How does a protein grip a surface where greasy leucines lie among acidic side chains and polar backbone groups? Covering the leucines sheds water favorably, but any polar group buried with them needs a new partner. That is the problem posed by this site on a protein of the HicB family toxin-antitoxin system from Actinomycetes.

Target sequence: MSKTYTVSITRDGKWWMIAVPELDALTQARRIDDVATAAKELIALETGVSLADVEIEQHIELEPGGEDLAARVADIKAQRARLSEEEARVKASTEAFAKQLAGAHVPVRDIGSLLGVTFQRASQLVNN

Starting nanobody: DVQLVESGGGLVQAGGSLRLSCAASGFTDDYRAMYWGRQAPGKGREWVSGISRKGNNTAYASSVKGRFTISRDNAKNTLYLQMNNLKPEDTALYYCARGPRLRFDDGYWGQGTQVTVSS

This is the structural model for those sequences.
């Protein structure tokens, strides 16, 4: 089984400070997107474990000892993903209905009015 | 007692190369990962590169990746940093450390070697 390391991430000036308490080790990154990579590299350097085998659990605190924000970030990302899925479902339903109306010989201009979209958009929906 | 002595710094024109050395002495236990860091005048400390105990893992700051190469010779207890295509922004005091890194207050750092890159 691979071991999972706890990684504590805090803000310090222009840097994201990255601590691995178990190893008494510290590094930094400028961008939040680089934090996971920097943490894994630090652990690989300190332990000798292959980078591919390093697993981490991140805890992001804006203040030392403050609330871990990772769960809140994950929740927001999940909400955005659900919204994107709903938008895709509505788009698919709209296209299907536009094609149904066209099959009943409804003029494209009237399909646009019924669906609340432009003439150009209604034409795209009908023609694929 | 572990002592770290950096050398190889100097003045070089932009585009040039330098090779830094860090001689370690007084080791009585296992080797740890070793690191290069730098600090320009009036700026914060910056991590530059690291190498694992056996040399099988290396890492670089994005600002130096592709230009700098870290290596070590455990038989000689020596850490190296090959710096190519040097830029004026590389001007700094370069120091080595035996982990953990970036902890100036714990005495893990050597005295440093000055690198100055002119345009």
């Amino acid at each position: 089984m691979s071991k999972t390391y706890t990684v504590s991430i805090t803000r310090d000036g222009k840097w994201w400070m990255i601590a691995v308490p178990e190893l008494d080790a510290l590094t930094q990154a400028r961008r939040i997107d680089d934090v996971a990579t920097a943490a894994k590299e630090l652990i690989a350097l300190e332990t000798g474990v292959s980078l591919a085998d390093v697993e981490i659990e991140q805890h992001i605190e804006l203040e030392p000892g403050g609330e871990d924000l990772a769960a809140r970030v994950a929740d927001i990302k999940a909400q955005r993903a659900r919204l994107s899925e709903e938008e895709a479902r509505v788009k698919a339903s709209t296209e299907a209905f536009a094609k149904q109306l066209a099959g009943a010989h409804v003029p494209v201009r009237d399909i646009g009015s019924l669906l609340g979209v432009t003439f150009q958009r209604a034409s795209q929906l009908v023609n694929n | 007692d572990v002592q770290l002595v950096e050398s190889g710094g100097g003045l070089v024109q932009a585009g040039g190369s330098l090779r830094l050395s860090c001689a370690a002495s007084g080791f009585t236990d296992d080797y740890r990962a070793m690191y290069w860091g730098r600090q320009a005048p009036g700026k914060g400390r910056e991590w530059v590169s690291g190498i694992s105990r056996k040399g099988n893992n290396t890492a670089y700051a994005s600002s130096v990746k592709g230009r700098f190469t870290i290596s070590r010779d455990n038989a000689k207890n020596t850490l190296y940093l090959q710096m190519n295509n040097l830029k004026p922004e590389d001007t700094a005091l370069y120091y080595c450390a035996r982990g953990p890194r970036l902890r100036f207050d714990d005495g893990y750092w050597g005295q440093g070697t000055q690198v100055t890159v002119s345009s």

Every structure and binding outcome here is computed, not measured. Numbering is sequential along each chain, not by an antibody scheme. Residues are the binder's unless marked as the target's, and CDR1, CDR2 and CDR3 are its binding loops.

## Step 1

Problem: What follows from R to W at position 53 in CDR2, with P to G at position 100 and D to G at position 105 in CDR3?

Solution: Computed binding holds about level. Neither the start nor this variant, with its presumably looser CDR3, docks reliably. The start remains the best design so far.

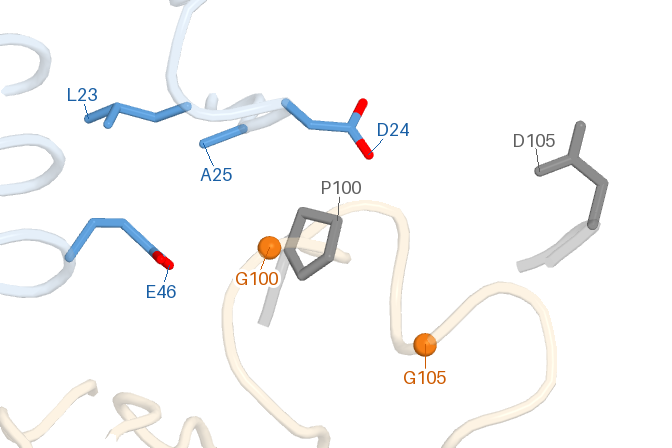
P to G at position 100 and D to G at position 105 near target D24 and E46, with old side chains gray, new ones orange and target residues blue. Only one of the repeated predictions is pictured each time, with dashes for its possible hydrogen bonds; the description keeps to bonds found in a majority of the models.

## Step 2

Problem: How do A to G at position 33, S to R at position 52 and R to L at position 101, one per loop, fare?

Solution: Computed binding goes down. A positive charge moves from CDR3 to CDR2, but there are no trustworthy contacts to interpret.

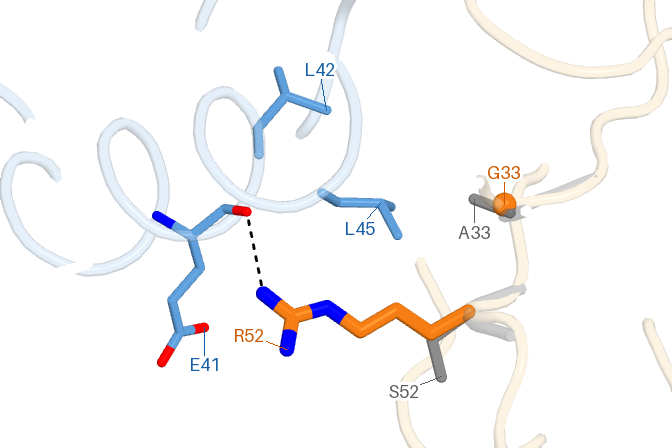
S to R at position 52 and A to G at position 33, with target E41, L42 and L45.

## Step 3

Problem: What about Y to V at position 35 (CDR1), S to L at position 52 and L to V at position 102 (CDR3)?

Solution: With an aromatic ring and two hydroxyls gone, computed binding goes down. The placement is too uncertain to say why.

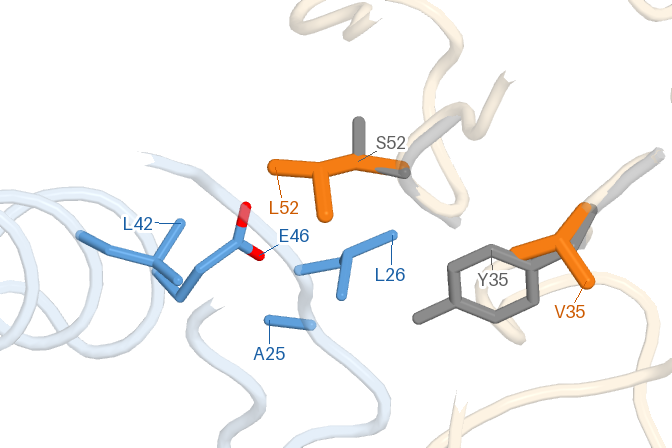
S to L at position 52 and Y to V at position 35, with target L26, L42 and E46.

## Step 4

Problem: What comes of G to V at position 50 and S to G at position 52 in CDR2, plus R to L at position 101?

Solution: Computed binding goes down, and the added hydrophobic surface finds no definite resting place.

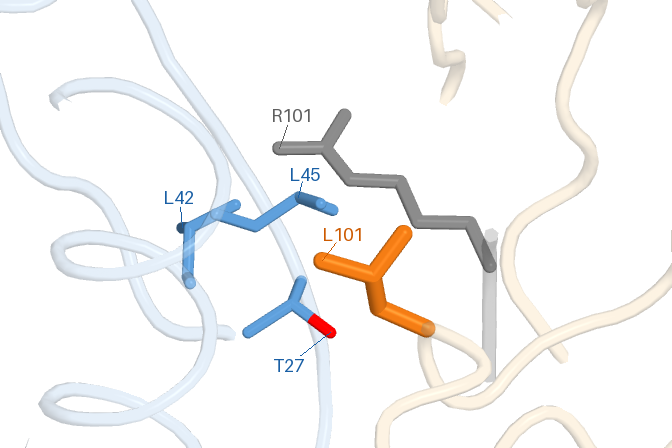
R to L at position 101, with target T27, L42 and L45.

## Step 5

Problem: How do A to K at position 33, N to Y at position 57 (CDR2) and G to H at position 99 (CDR3) fare?

Solution: These bulkier residues send computed binding down, again without a dependable structure.

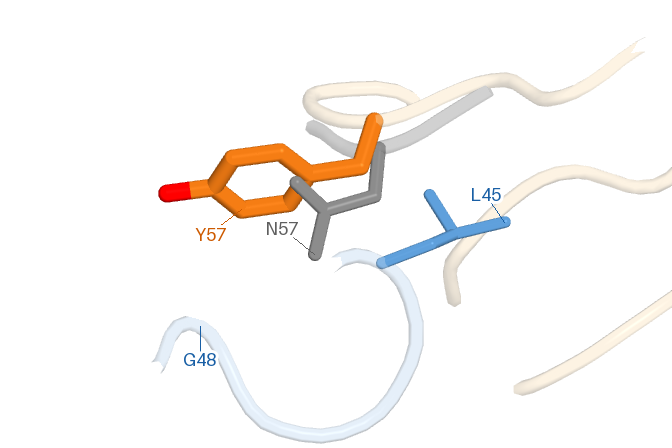
N to Y at position 57, with target L45 and G48.

## Step 6

Problem: What follows from Y to R at position 35, T to S at position 58 (CDR2) and R to F at position 101?

Solution: Computed binding goes down. CDR1 trades a ring for a charge and CDR3 does the reverse, but docking stays unresolved.

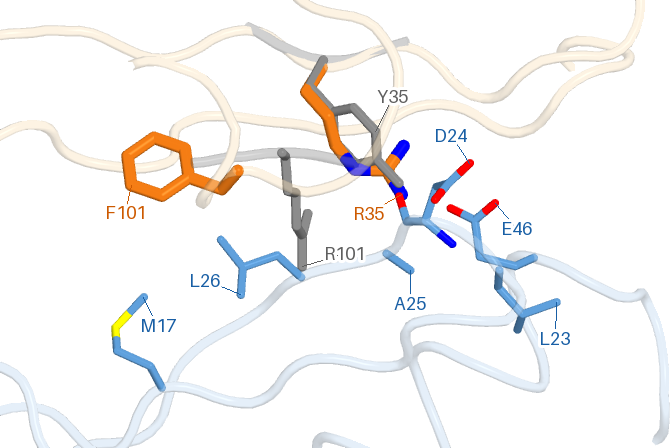
Y to R at position 35 and R to F at position 101, with target D24, L26 and E46.

## Step 7

Problem: What if Y to R at position 35 comes with R to Y at position 101 and L to K at position 102?

Solution: Computed binding goes down for this more positive variant, with no credible contacts to explain it. The start is still the best design so far.

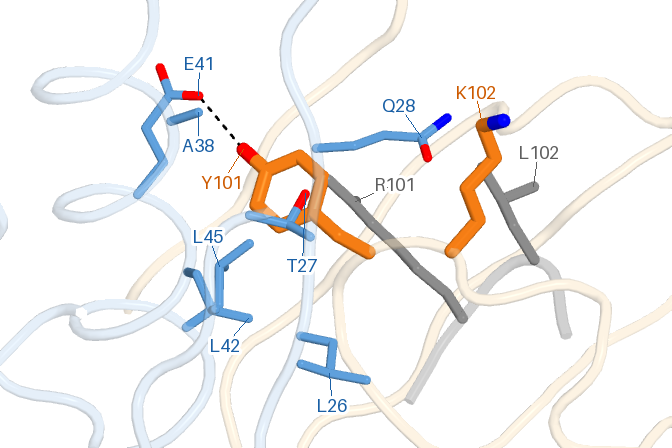
R to Y at position 101 and L to K at position 102, with target L26, E41 and L45.

## Step 8

Problem: What about S to I at position 52, P to H at position 100 and R to N at position 101?

Solution: Together they take computed binding down. CDR3 sheds a rigid proline and a charge, yet no clear binding mode emerges.

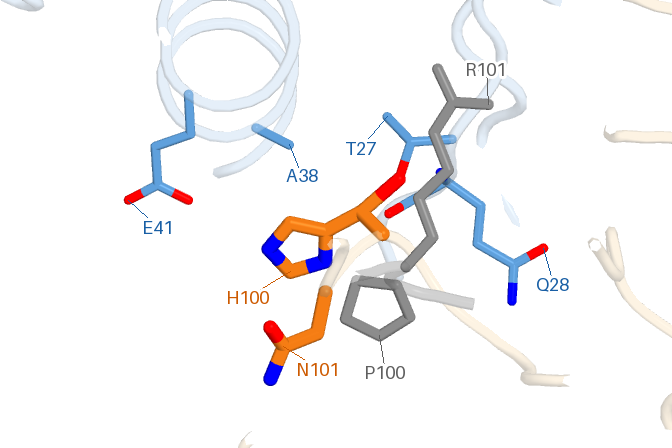
P to H at position 100 and R to N at position 101, with target T27, Q28 and E41.

## Step 9

Problem: What comes of N to Q at position 57, P to A at position 100 and D to G at position 105?

Solution: Computed binding goes up, and all three mutations carry forward. The binder now settles, with Q57 hydrogen-bonding to the backbone of target G48, V49 and L51. A100 rests on target A25, while its backbone bonds to target E46 and the backbone of target L26. G105 makes no lasting contact.

Glutamine's longer reach may help, as may alanine's backbone NH, which proline lacks. Removing proline is not enough in steps 1 and 8, however.

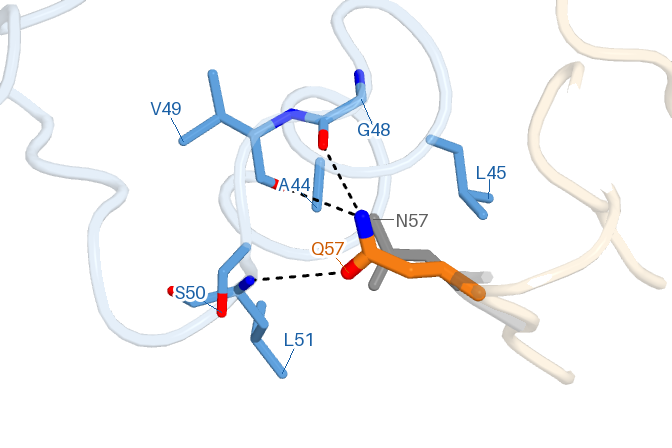
N to Q at position 57, with target G48, V49 and L51.

## Step 10

Problem: How do Y to F at position 31 (CDR1), S to Y at position 52 and A to R at position 100 fare?

Solution: Computed binding goes down sharply, and reliable docking is lost. Y31 has no steady partner beforehand, but S52 lies against target L45 and A100 against target A25. Tyrosine or arginine may fit poorly in those places.

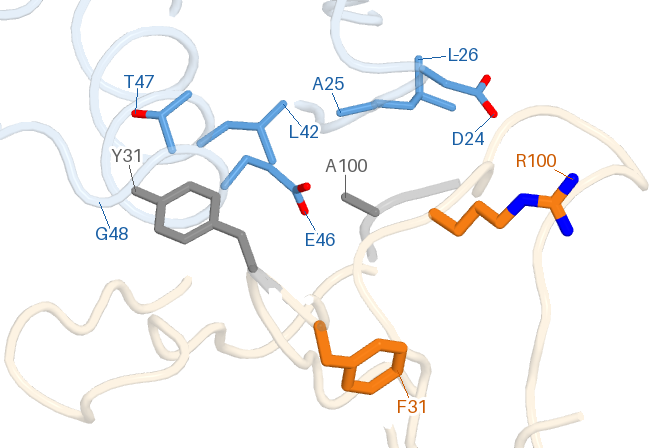
A to R at position 100 and Y to F at position 31, overlaid on the earlier complex with target A25, L26 and E46.

## Step 11

Problem: What follows from I to V at position 51 (CDR2), R to L at position 101 and R to G at position 103 (CDR3)?

Solution: Computed binding goes down, so the step 9 design stays. Position 51 grazes target L45 either way, but leucine cannot keep R101's salt bridge to target D24. G103 loses a faint touch on target L26, which F104 now covers. Hydrogen bonds from Q57 to target L51 and from A100 to target E46 also vanish, so the cost may be shared among several polar contacts.

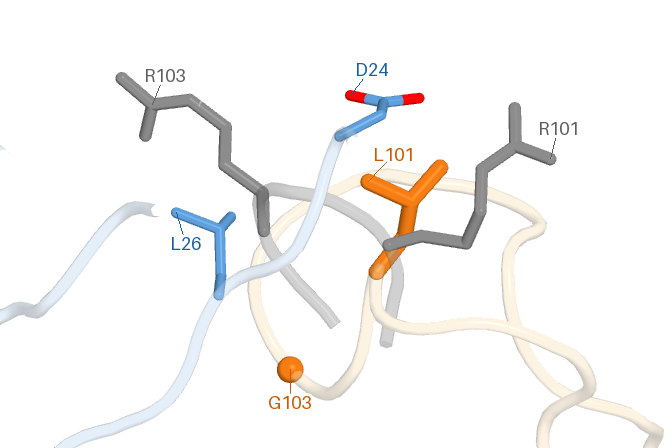
R to L at position 101 and R to G at position 103, with target D24 and L26.

## Step 12

Problem: What about K to D at position 54 (CDR2), Q to F at position 57 and R to S at position 101?

Solution: Computed binding goes up, making this the best design so far. F57 exchanges glutamine's hydrogen bonds for packing against target E41, A44, L45 and L51, a largely nonpolar helical patch that plausibly suits a ring. Neither D54 nor S101 holds the target, but R103 takes over the salt bridge to target D24, and A100 gains packing against target E46.

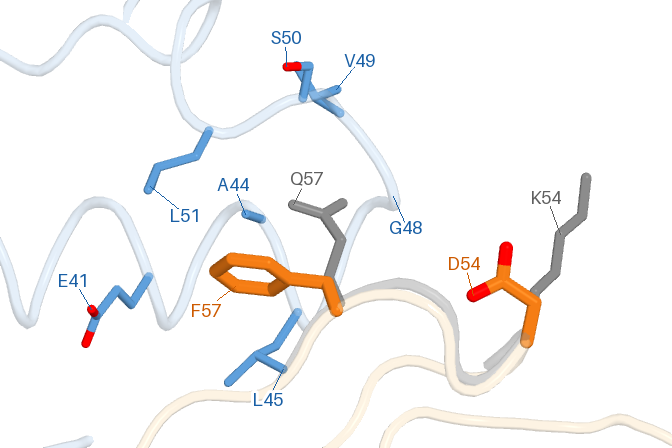
Q to F at position 57 and K to D at position 54, with target E41, A44, L45 and L51.

## Step 13

Problem: What comes of D to K at position 54, F to N at position 57 and A to G at position 100?

Solution: Computed binding goes far down, and the binder's placement becomes uncertain. Losing the ring on the helical patch and the methyl against target A25 probably loosens both loops' hold.

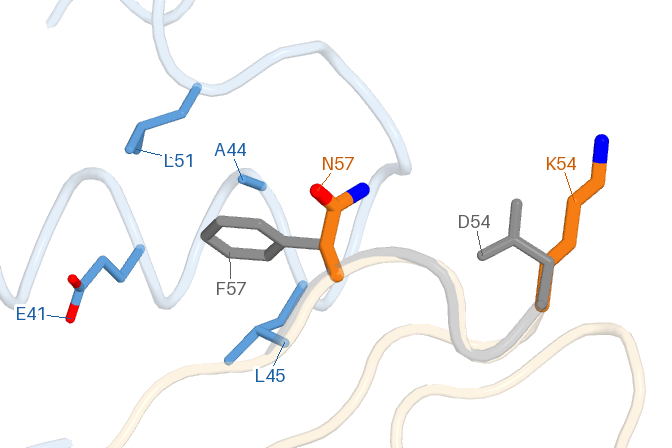
F to N at position 57 and D to K at position 54, overlaid on the earlier complex with target A44, L45 and L51.

## Step 14

Problem: How do N to D at position 56 (CDR2), F to N at position 57 and S to R at position 101 fare?

Solution: They drive computed binding down steeply. N57 only brushes target L45, and position 56 stays disengaged. R101 regains its salt bridge to target D24, which apparently cannot offset the lost packing.

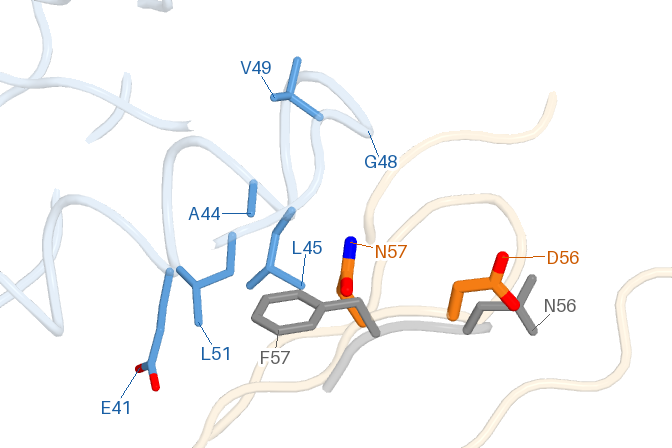
F to N at position 57 and N to D at position 56, with target A44, L45 and L51.

## Step 15

Problem: What follows from R to W at position 53, F to N at position 57 and R to G at position 103?

Solution: Computed binding goes down a long way. W53 finds no stable partner. N57 meets target A44 and L45 and bonds to the former's backbone, but covers less than the ring. G103 forfeits the salt bridge to target D24.

Elsewhere, Y35's packing and A100's hydrogen bond with target E46 disappear, as does L102's packing against target L26. New contacts from A59 to target L45 and from F104 to target M17 and L26 seem insufficient to compensate.

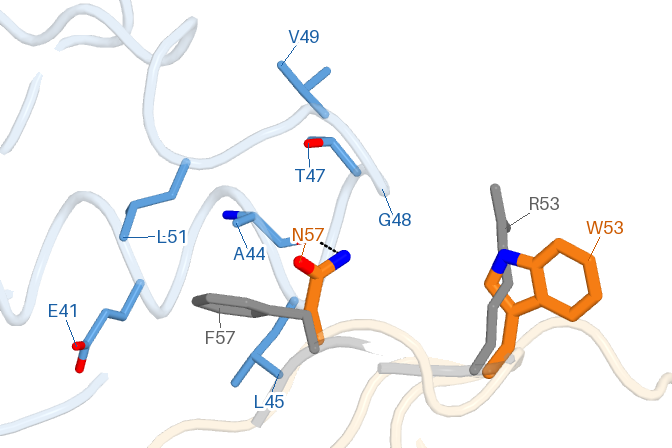
F to N at position 57 and R to W at position 53, with target A44 and L45.

## Step 16

Problem: What about R to K at position 32 (CDR1), R to W at position 53 and D to N at position 54?

Solution: Computed binding goes down heavily, leaving no convincing complex. None of the replaced residues steadily touches the target, so the contacts do not explain this.

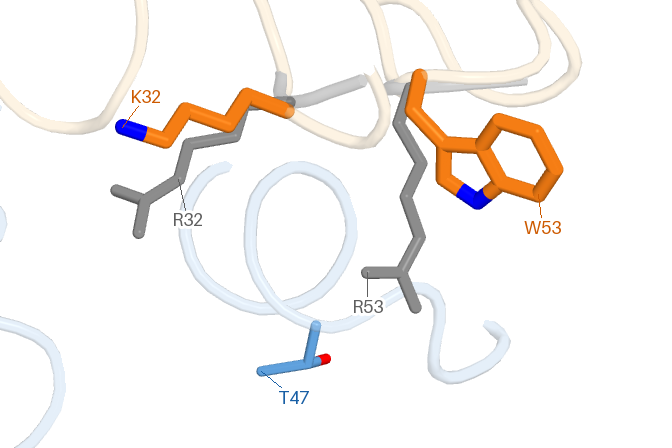
R to W at position 53 and R to K at position 32, overlaid on the earlier complex with target T47.

## Step 17

Problem: What comes of G to D at position 50, A to R at position 59 (CDR2) and L to W at position 102?

Solution: Computed binding goes far down and docking turns unreliable, so the step 12 design stays. There, G50 skims target L45, A59 sits against target E41 and L102 against target L26. Larger residues may crowd these spots, and aspartate would put a charge beside a leucine.

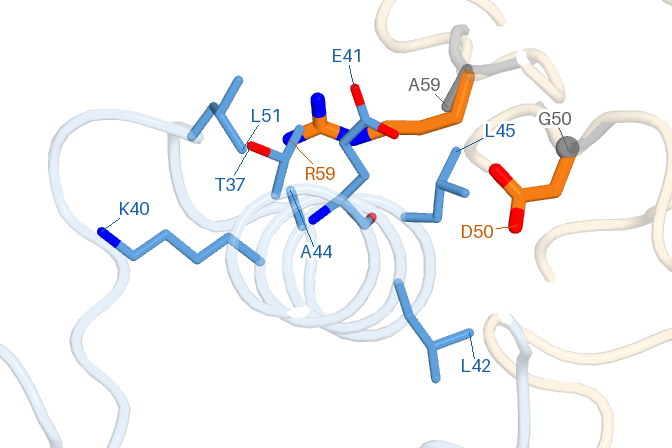
A to R at position 59 and G to D at position 50, overlaid on the earlier complex with target E41 and L45.

## Step 18

Problem: How do D to N at position 30 (CDR1), R to W at position 53 and A to H at position 100 fare?

Solution: Computed binding goes up, and all three are kept. H100 preserves alanine's backbone bonds, leans on target D24 and adds hydrogen bonds to the backbone of target L23 and D24. S101 and L102 now bond to target L26's backbone, and R32 forms a salt bridge with target E46.

Since N30 and W53 make no lasting contact, histidine's polar ring is the likeliest contributor, though it is never tested alone. It also appears in the step 8 loss, so any benefit probably depends on its surroundings.

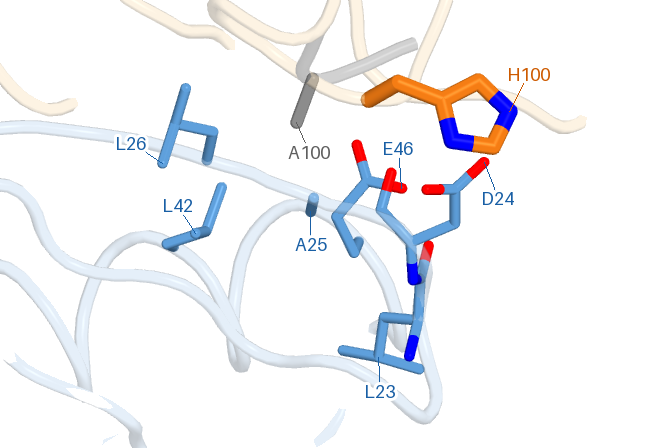
A to H at position 100, with target L23, D24, L26 and E46.

## What this target wants

The step 18 design is the best overall, with computed binding far above the start and an interface predicted with moderate confidence.

Final sequence: DVQLVESGGGLVQAGGSLRLSCAASGFTDNYRAMYWGRQAPGKGREWVSGISWDGNFTAYASSVKGRFTISRDNAKNTLYLQMNNLKPEDTALYYCARGHSLRFGDGYWGQGTQVTVSS

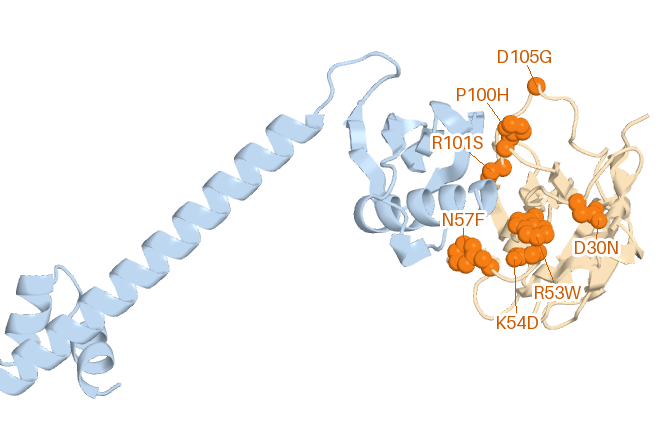
The final complex, with the target pale blue, the binder pale orange and side chains that differ from the start as orange spheres.

On the helical patch around target L45, the predictions favor phenylalanine at position 57, supported by small A33 and A59 and by Y35, which covers target L42 and L45 and hydrogen-bonds to target E46. A ring at 57 is no guarantee, as tyrosine in step 5 shows. Framework residues E46 and W47 add contacts with target W15 and Q28, respectively.

Along the target's strand, the predictions favor a CDR3 that bonds to the backbone of target L26, with histidine at 100, serine at 101 and leucine at 102. Arginines at 103 and 32 answer the charges of target D24 and E46.

They disfavor returning to asparagine at 57, leaving target D24 without a positive partner, and adding bulk at 50, 52, 59 or 102. Each warning is an inference from mutations made in groups.